Scientist: The target is a DUF1667 domain-containing protein from Spirochaetota: MSEMICITCPLGCHLSIQRISETEISVTGNRCSRGETYAKEELLFPKRVVTTTCRAVGLPAGAQAASLYAPRRVPVRTADAFPKEKIPELLKLAANLEVTLPVRRGEVLVRDALGTGIDLVATRTISCGEPS

The starting design is a 93-residue minibinder: GKREIIHYLEPGIYMLKDARENSKSKNFRKIMNKIINQLKIMISLAKNGKYSKTRSLIKKLKKKLKKMSKKSIGSLSDVLMQYVPLLDEILEL

Backbone model:
């Protein structure tokens, strides 16, 4: 039996969770269906797409011709659903990654991340200094 | 400079939008929208030179996200805990 806090509303229900099978759990303690849905979505799916940011480097010095978007972070995601058990390590990798601008949407930043066969890719094109 | 806050907040909004689009959970999406709206307010304040107010709101947001993250699991916990270091980086500007 597992416990978690529902955060879907201000009540903060304490959920008691019992796994019945790999595809079924029992949730109690929720005061509305949103708590049960939240628990099922987080516990029954073994993989999920991960989104985060990485540090941007290579910004041109004093670039007055730079676009209004001269971001210090690059938004990134896994190209496919990523194994849940490896997500903490992936987030640590991303936190230490430096992405050299410019970058294009879909560009592979880490190939075969953590041996999963799943790439980490940029979700936005960032053309440092380019007007848009 | 003080306008650097905007350059960190805007990519952070994109991260939250990406998280929102990748989730089928209505509750998760609602939480992402609430945070995004708060960040848009902060960006507007920063654009109007209200940096002290913006920094105060960032400190409040960080505390809320840390508390919420400790009470959550899965995708929500992952997103929230990633955002806290970003806010810390901004506060050190």
């Amino acid at each position: 039996m597992s416990e978690m806090i529902c955060i879907t509303c201000p009540l903060g229900c304490h959920l008691s969770i019992q796994r019945i099978s790999e595809t079924e759990i029992s949730v109690t303690g929720n005061r509305c269906s949103r708590g049960e849905t939240y628990a099922k979505e987080e516990l029954l799916f073994p993989k999920r797409v991960v989104t985060t940011t990485c540090r941007a480097v290579g910004l041109p010095a004093g670039a007055q011709a730079a676009s209004l978007y001269a971001p210090r972070r690059v938004p990134v995601r896994t190209a496919d659903a990523f194994p849940k058990e490896k997500i903490p390590e992936l987030l640590k990798l991303a936190a230490n990654l430096e992405v050299t601008l410019p970058v294009r949407r879909g560009e592979v930043l880490v190939r075969d991340a953590l041996g999963t066969g799943i790439d980490l890719v940029a979700t936005r094109t960032i053309s440092c200094g380019e007007p848009s | 400079g003080k306008r650097e806050i905007i350059h960190y907040l805007e990519p952070g909004i994109y991260m939250l939008k990406d998280a929102r689009e990748n989730s089928k959970s209505k509750n998760f999406r609602k939480i992402m929208n609430k945070i995004i709206n708060q960040l848009k307010i902060m960006i507007s304040l920063a654009k109007n030179g209200k940096y002290s107010k913006t920094r105060s709101l960032i400190k409040k947001l960080k505390k809320k996200l840390k508390k919420m993250s400790k009470k959550s699991i899965g995708s929500l916990s992952d997103v929230l805990m990633q955002y806290v270091p970003l806010l810390d980086e901004i506060l050190e500007l």

How does it sit?

Colleague: Every structure and binding verdict here comes from computation, not experiment. The binder leans mainly on helices 1 and 4. In helix 1, Glu4 and Asp18 form salt bridges with target Arg72 and Arg124, while Tyr14 rests on target Pro75. In helix 4, Asp78 pairs with target Arg48, and Glu89 with target Arg55 and Arg73.

Scientist: What do E4M, P11V, I73M and E89K do together?

Colleague: The predicted effect is negative, so the start remains the incumbent. No reliable pose emerges. Losing two acids that paired with target arginines may be responsible, but the swaps can't be separated.

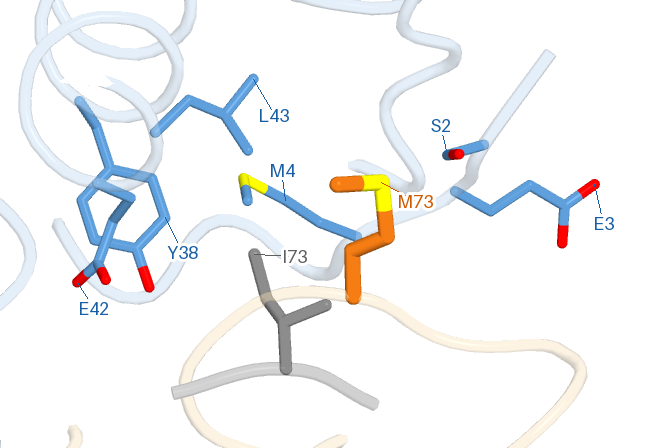
I73M near target Glu3 and Met4, with the old side chain gray, the new one orange and target residues blue. The close-ups each come from a single predicted structure, whose polar contacts are dashed; some don't hold up in repeat predictions, and the text doesn't count them.

Scientist: And H7V, I31V, L76V and L86Y?

Colleague: Predicted affinity is about level, and the incumbent stays. The pose shifts, Val7 trades target Ala70 for Arg73, and Tyr86 hydrogen-bonds to target Thr53. Binder Asp18 loses its bond to target Thr123, so gains and losses may cancel.

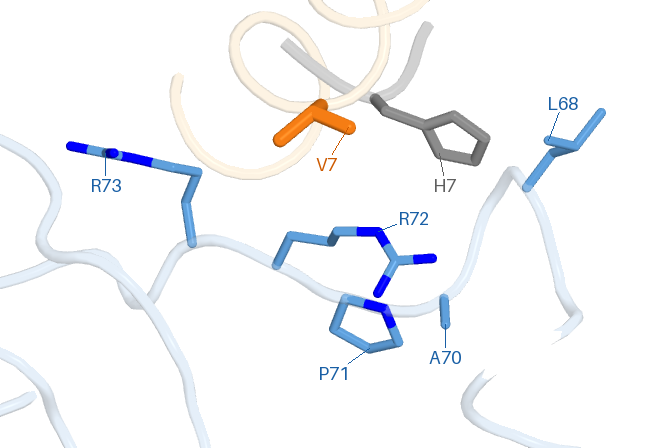
H7V beside target Ala70, Arg72 and Arg73.

Scientist: What about S75R with E89L?

Colleague: They are computed to be unfavorable and are dropped. The placement becomes uncertain. Binder Ser75 hydrogen-bonded to target Arg48, so an arginine there might be repelled, though Glu89's salt bridges are also removed.

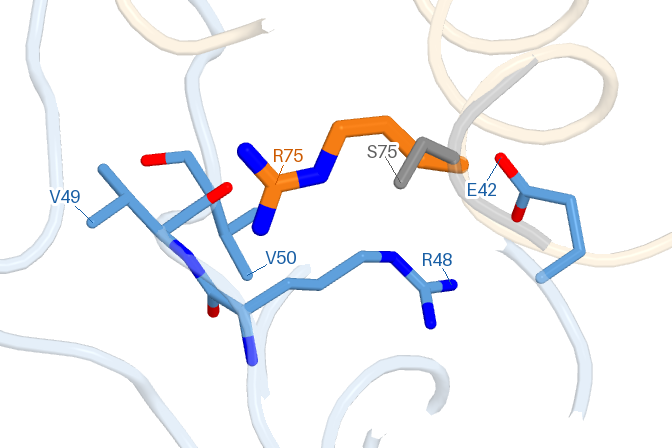
S75R near target Glu42 and Arg48, overlaid on the earlier pose.

Scientist: Y14F and K71E?

Colleague: The modelled interaction is essentially unchanged, so neither is kept. Phe14 covers target Pro75 and Arg124 as tyrosine did, suggesting the hydroxyl is dispensable. Glu71 picks up a contact with target Ile5, without evident benefit.

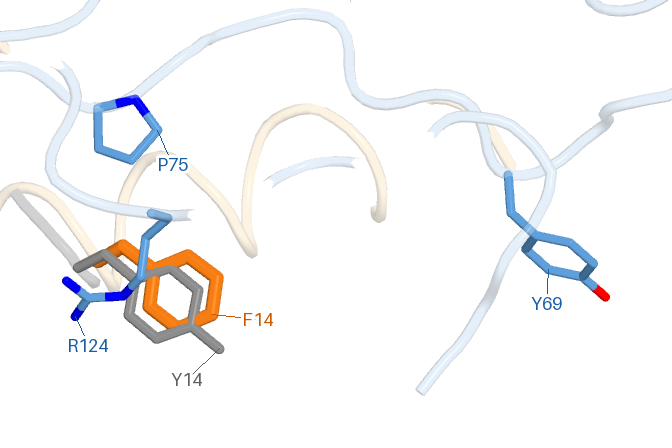
Y14F against target Pro75 and Arg124.

Scientist: H7N alone?

Colleague: That is expected to enhance affinity, and it becomes the incumbent. Histidine only rested against target Ala70 and Arg72. Asparagine hydrogen-bonds to Ala70's backbone, and its own backbone bonds with Arg72's. A small amide probably suits the exposed backbone of this target loop. Binder Lys71 also gains a backbone bond with target Ile5.

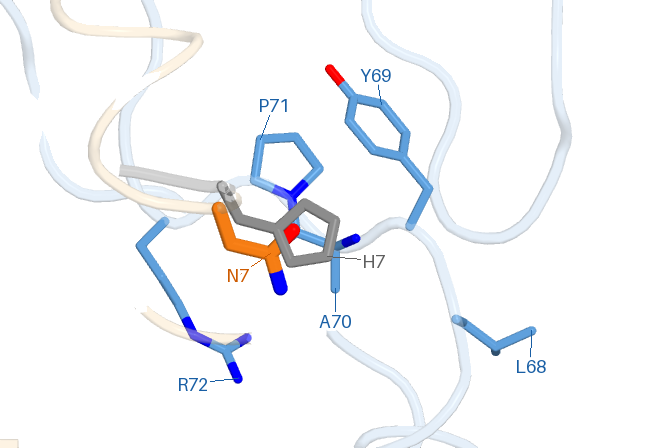
H7N along the target loop from Leu68 to Arg72.

Scientist: How do E4Y, N27Q, L76Y and Q82R fare on that?

Colleague: They are predicted to destabilize the complex severely, and are discarded. In the incumbent, binder Glu4 pairs with target Arg72, Asn27 and Leu76 touch target Ile7, and Gln82 bonds to target Thr52. Without a dependable new pose, I can't say which disruption matters.

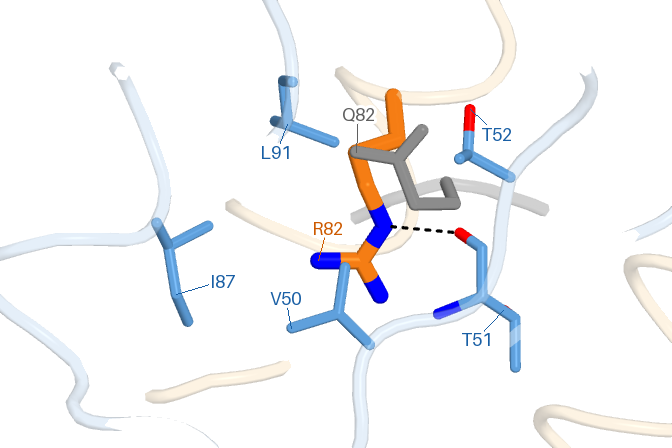
Q82R near target Thr52 and Leu91.

Scientist: Take Y14L, K17S, K71L and L76Y.

Colleague: The modelled interaction gets much weaker, and the incumbent holds. Leu14 still reaches target Pro75 and Arg124, and Ser17 grazes Arg124 as lysine did. But Leu71 loses lysine's salt bridge to target Glu3 and backbone bond with Ile5, while Tyr76 leaves target Ile7. Releasing that stretch of target plausibly contributes.

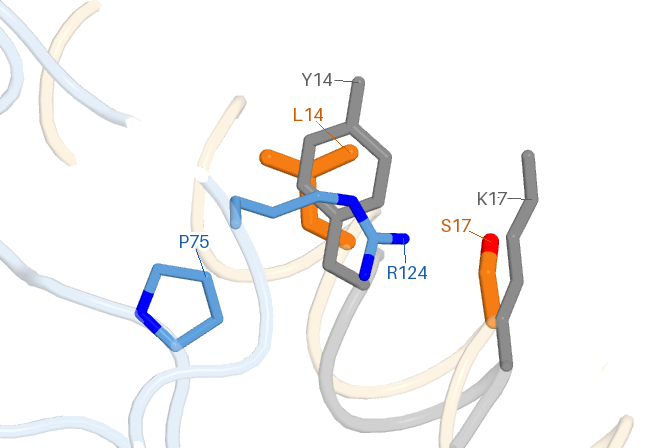
Y14L and K17S beside target Pro75 and Arg124.

Scientist: Suppose we make E4Y, G74N, L86I and E89M.

Colleague: The predicted effect is strongly negative, so none carries forward. The binder finds no convincing position. Its salt bridges from Glu4 and Glu89 to target Arg72 and Arg73 are removed, and replacing Gly74 might strain the loop whose backbone bonded to target Arg48.

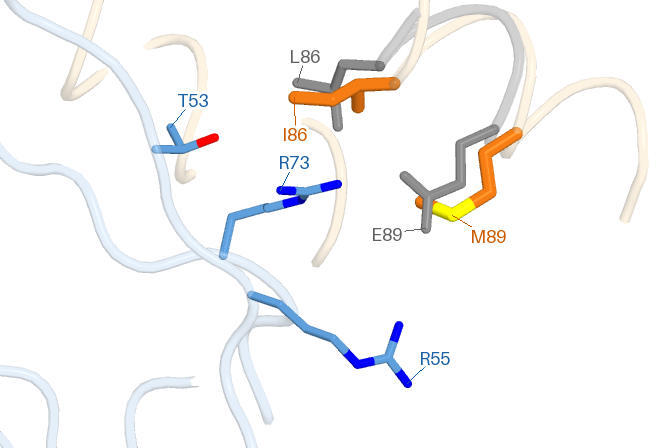
E89M and L86I near target Thr53, Arg55 and Arg73, overlaid on the earlier pose.

Scientist: P11E plus L76F?

Colleague: This pair is computed to be highly unfavorable and is set aside. Binder Pro11 nestled against target Pro71 and Arg73, and Leu76 against target Ile7. Added charge or bulk could spoil those fits, but the variant's pose is too uncertain to tell.

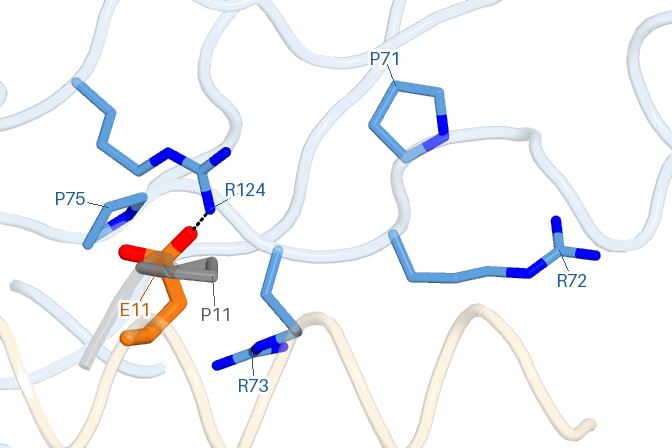
P11E near target Pro71 and Arg73.

Scientist: What happens with N22S and L86Q?

Colleague: They are predicted to stabilize the complex, giving a new incumbent. Ser22 keeps asparagine's contact with target Val49. Gln86 still lies against target Arg73 and adds a hydrogen bond to Thr53, which leucine's side chain cannot make. That is a plausible reason, though neither swap is isolated.

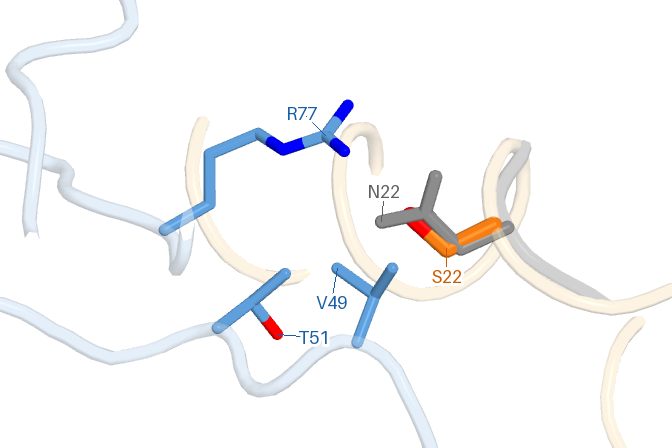
N22S beside target Val49, Thr51 and Arg77.

Scientist: And S75E, D78N, Q82I and E89D on top?

Colleague: Expect a large reduction in affinity; the incumbent stays. Glu75 leans on target Arg48, and Ile82 adds contact with target Thr52. However, neutral Asn78 loses the salt bridge to Arg48, and the shorter Asp89 hardly reaches target Arg73. The extra packing apparently doesn't compensate.

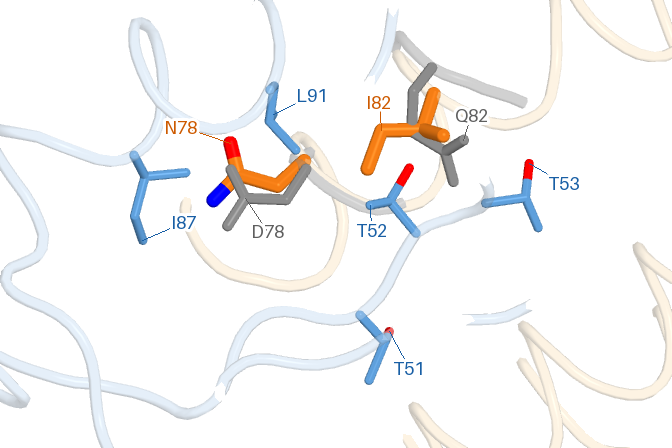
Q82I and D78N near target Thr52 and Leu91, with the old binder overlaid on the new pose.

Scientist: Q86E with E89Y?

Colleague: The modelled interaction gets far weaker, so both are dropped. No trustworthy pose remains. Glutamate lacks the hydrogen-bond donor Gln86 could offer target Thr53, and tyrosine cannot form a salt bridge with target Arg73. Either might matter.

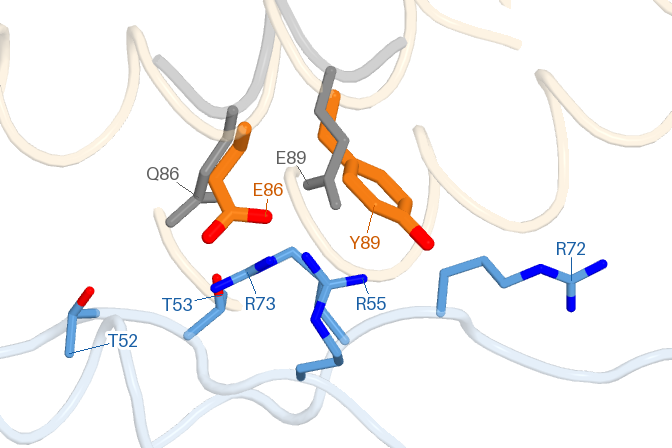
Q86E and E89Y near target Thr53 and Arg73, overlaid on the earlier pose.

Scientist: How about N7G, Y14W, M15V and N37S?

Colleague: Their predicted effect is negative, and they aren't kept. Trp14 adds contacts with target Pro71 and Ile126, Val15 adds target Thr51, and Ser37 stays off the interface. Gly7, though, loses asparagine's bonds to the backbone of target Leu68 and Ala70, which may outweigh those gains.

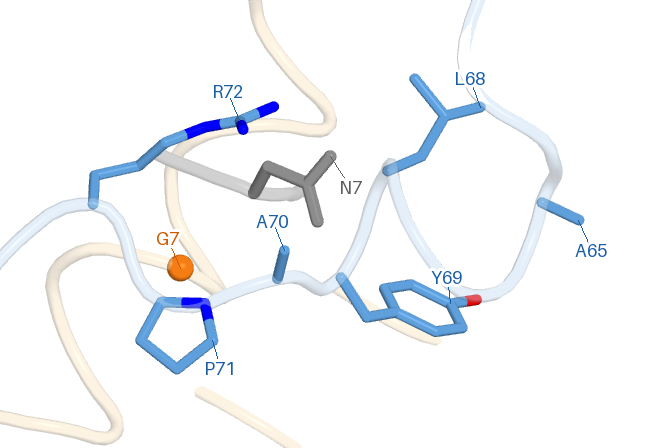
N7G beside target Leu68, Ala70 and Arg72.

Scientist: E4W by itself?

Colleague: It is expected to reduce affinity, leaving the incumbent in place. Glutamate's salt bridge with target Arg72 disappears, and tryptophan finds no lasting contact. This single swap supports a role for the acid, in keeping with the earlier variants that replaced it.

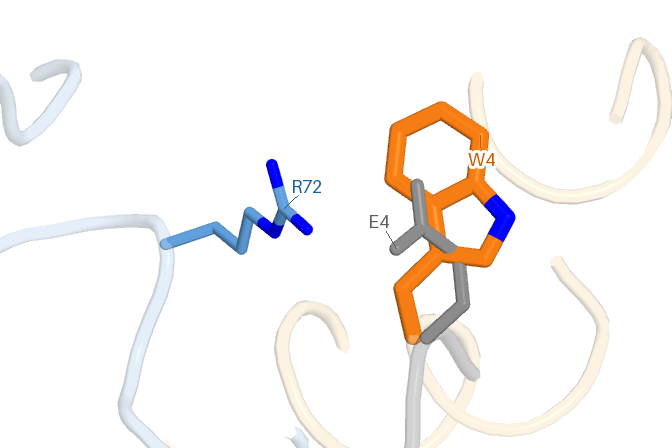
E4W near target Arg72, with the old binder overlaid on the new pose.

Scientist: E10P and S22P?

Colleague: These are predicted to destabilize the complex greatly, and are rejected. The pose moves, and the two positions lose touch with target Tyr69 and Val49, respectively. Proline has no backbone hydrogen to donate, so adding two may distort helix 1.

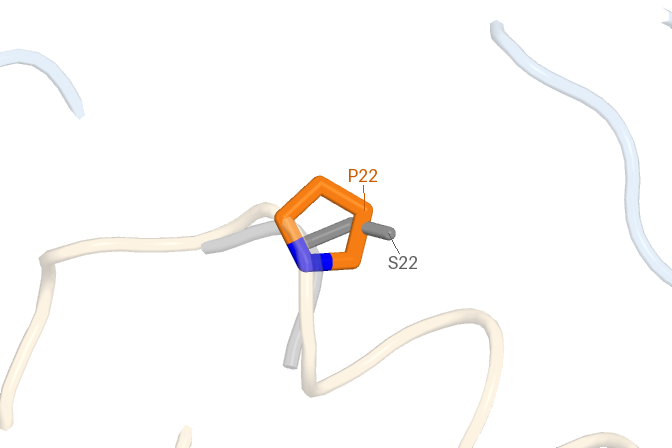
S22P, with the old binder overlaid on the new pose and no target residue close enough to draw.

Scientist: What about M15V, K17E, S75P and E89I?

Colleague: The combination is computed to be favorable and becomes the incumbent. In a shifted pose, Val15 packs against target Thr51 and Thr52, with its backbone bonding to Thr51. Glu17 gains a salt bridge to target Arg124, and binder Pro75 meets target Ile7 and Arg48. Ile89 gives up the salt bridge to target Arg73, so that pairing isn't essential here. No single swap can take the credit.

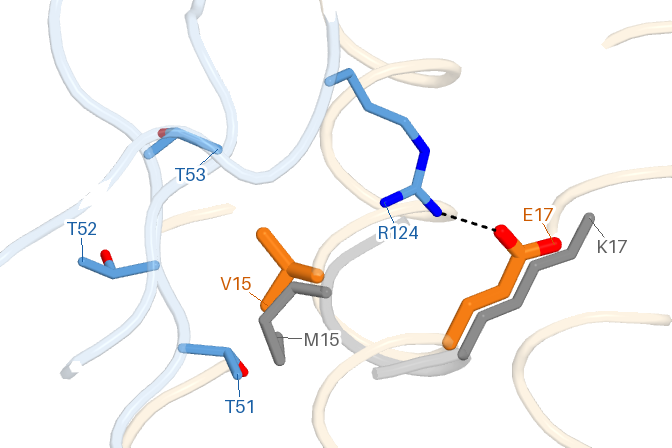
M15V and K17E near target Thr51, Thr52 and Arg124, with the old binder overlaid on the new pose.

Scientist: Which design comes out best overall?

Colleague: That one, carrying H7N, M15V, K17E, N22S, S75P, L86Q and E89I: GKREIINYLEPGIYVLEDARESSKSKNFRKIMNKIINQLKIMISLAKNGKYSKTRSLIKKLKKKLKKMSKKSIGPLSDVLMQYVPQLDIILEL

Its interface is confidently modelled, and its predicted binding is far stronger than the start's.

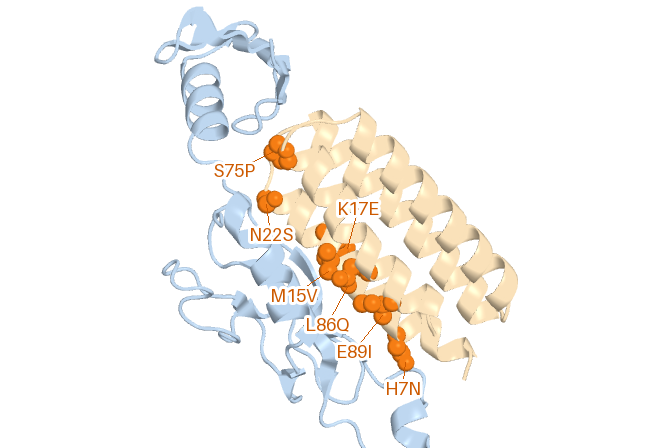
The final complex, with the target pale blue, the binder pale orange and side chains that differ from the start as orange spheres.

Scientist: So what does this target want?

Colleague: The predictions favor acids facing its arginines: binder Glu4 for Arg72, Glu17 and Asp18 for Arg124, and Asp78 for Arg48. They favor amides at binder positions 7 and 86, bonding to the backbone of target Ala70 and to Thr52 and Thr53. Packing comes from a tyrosine or phenylalanine at binder position 14 against target Pro75, and compact side chains at binder positions 11, 15, 22 and 75.

They disfavor losing the acid at position 4. More tentatively, since these swaps came in groups, avoid aromatics at binder position 76, neutralizing Asp78, removing Asn7's side chain and adding prolines to helix 1.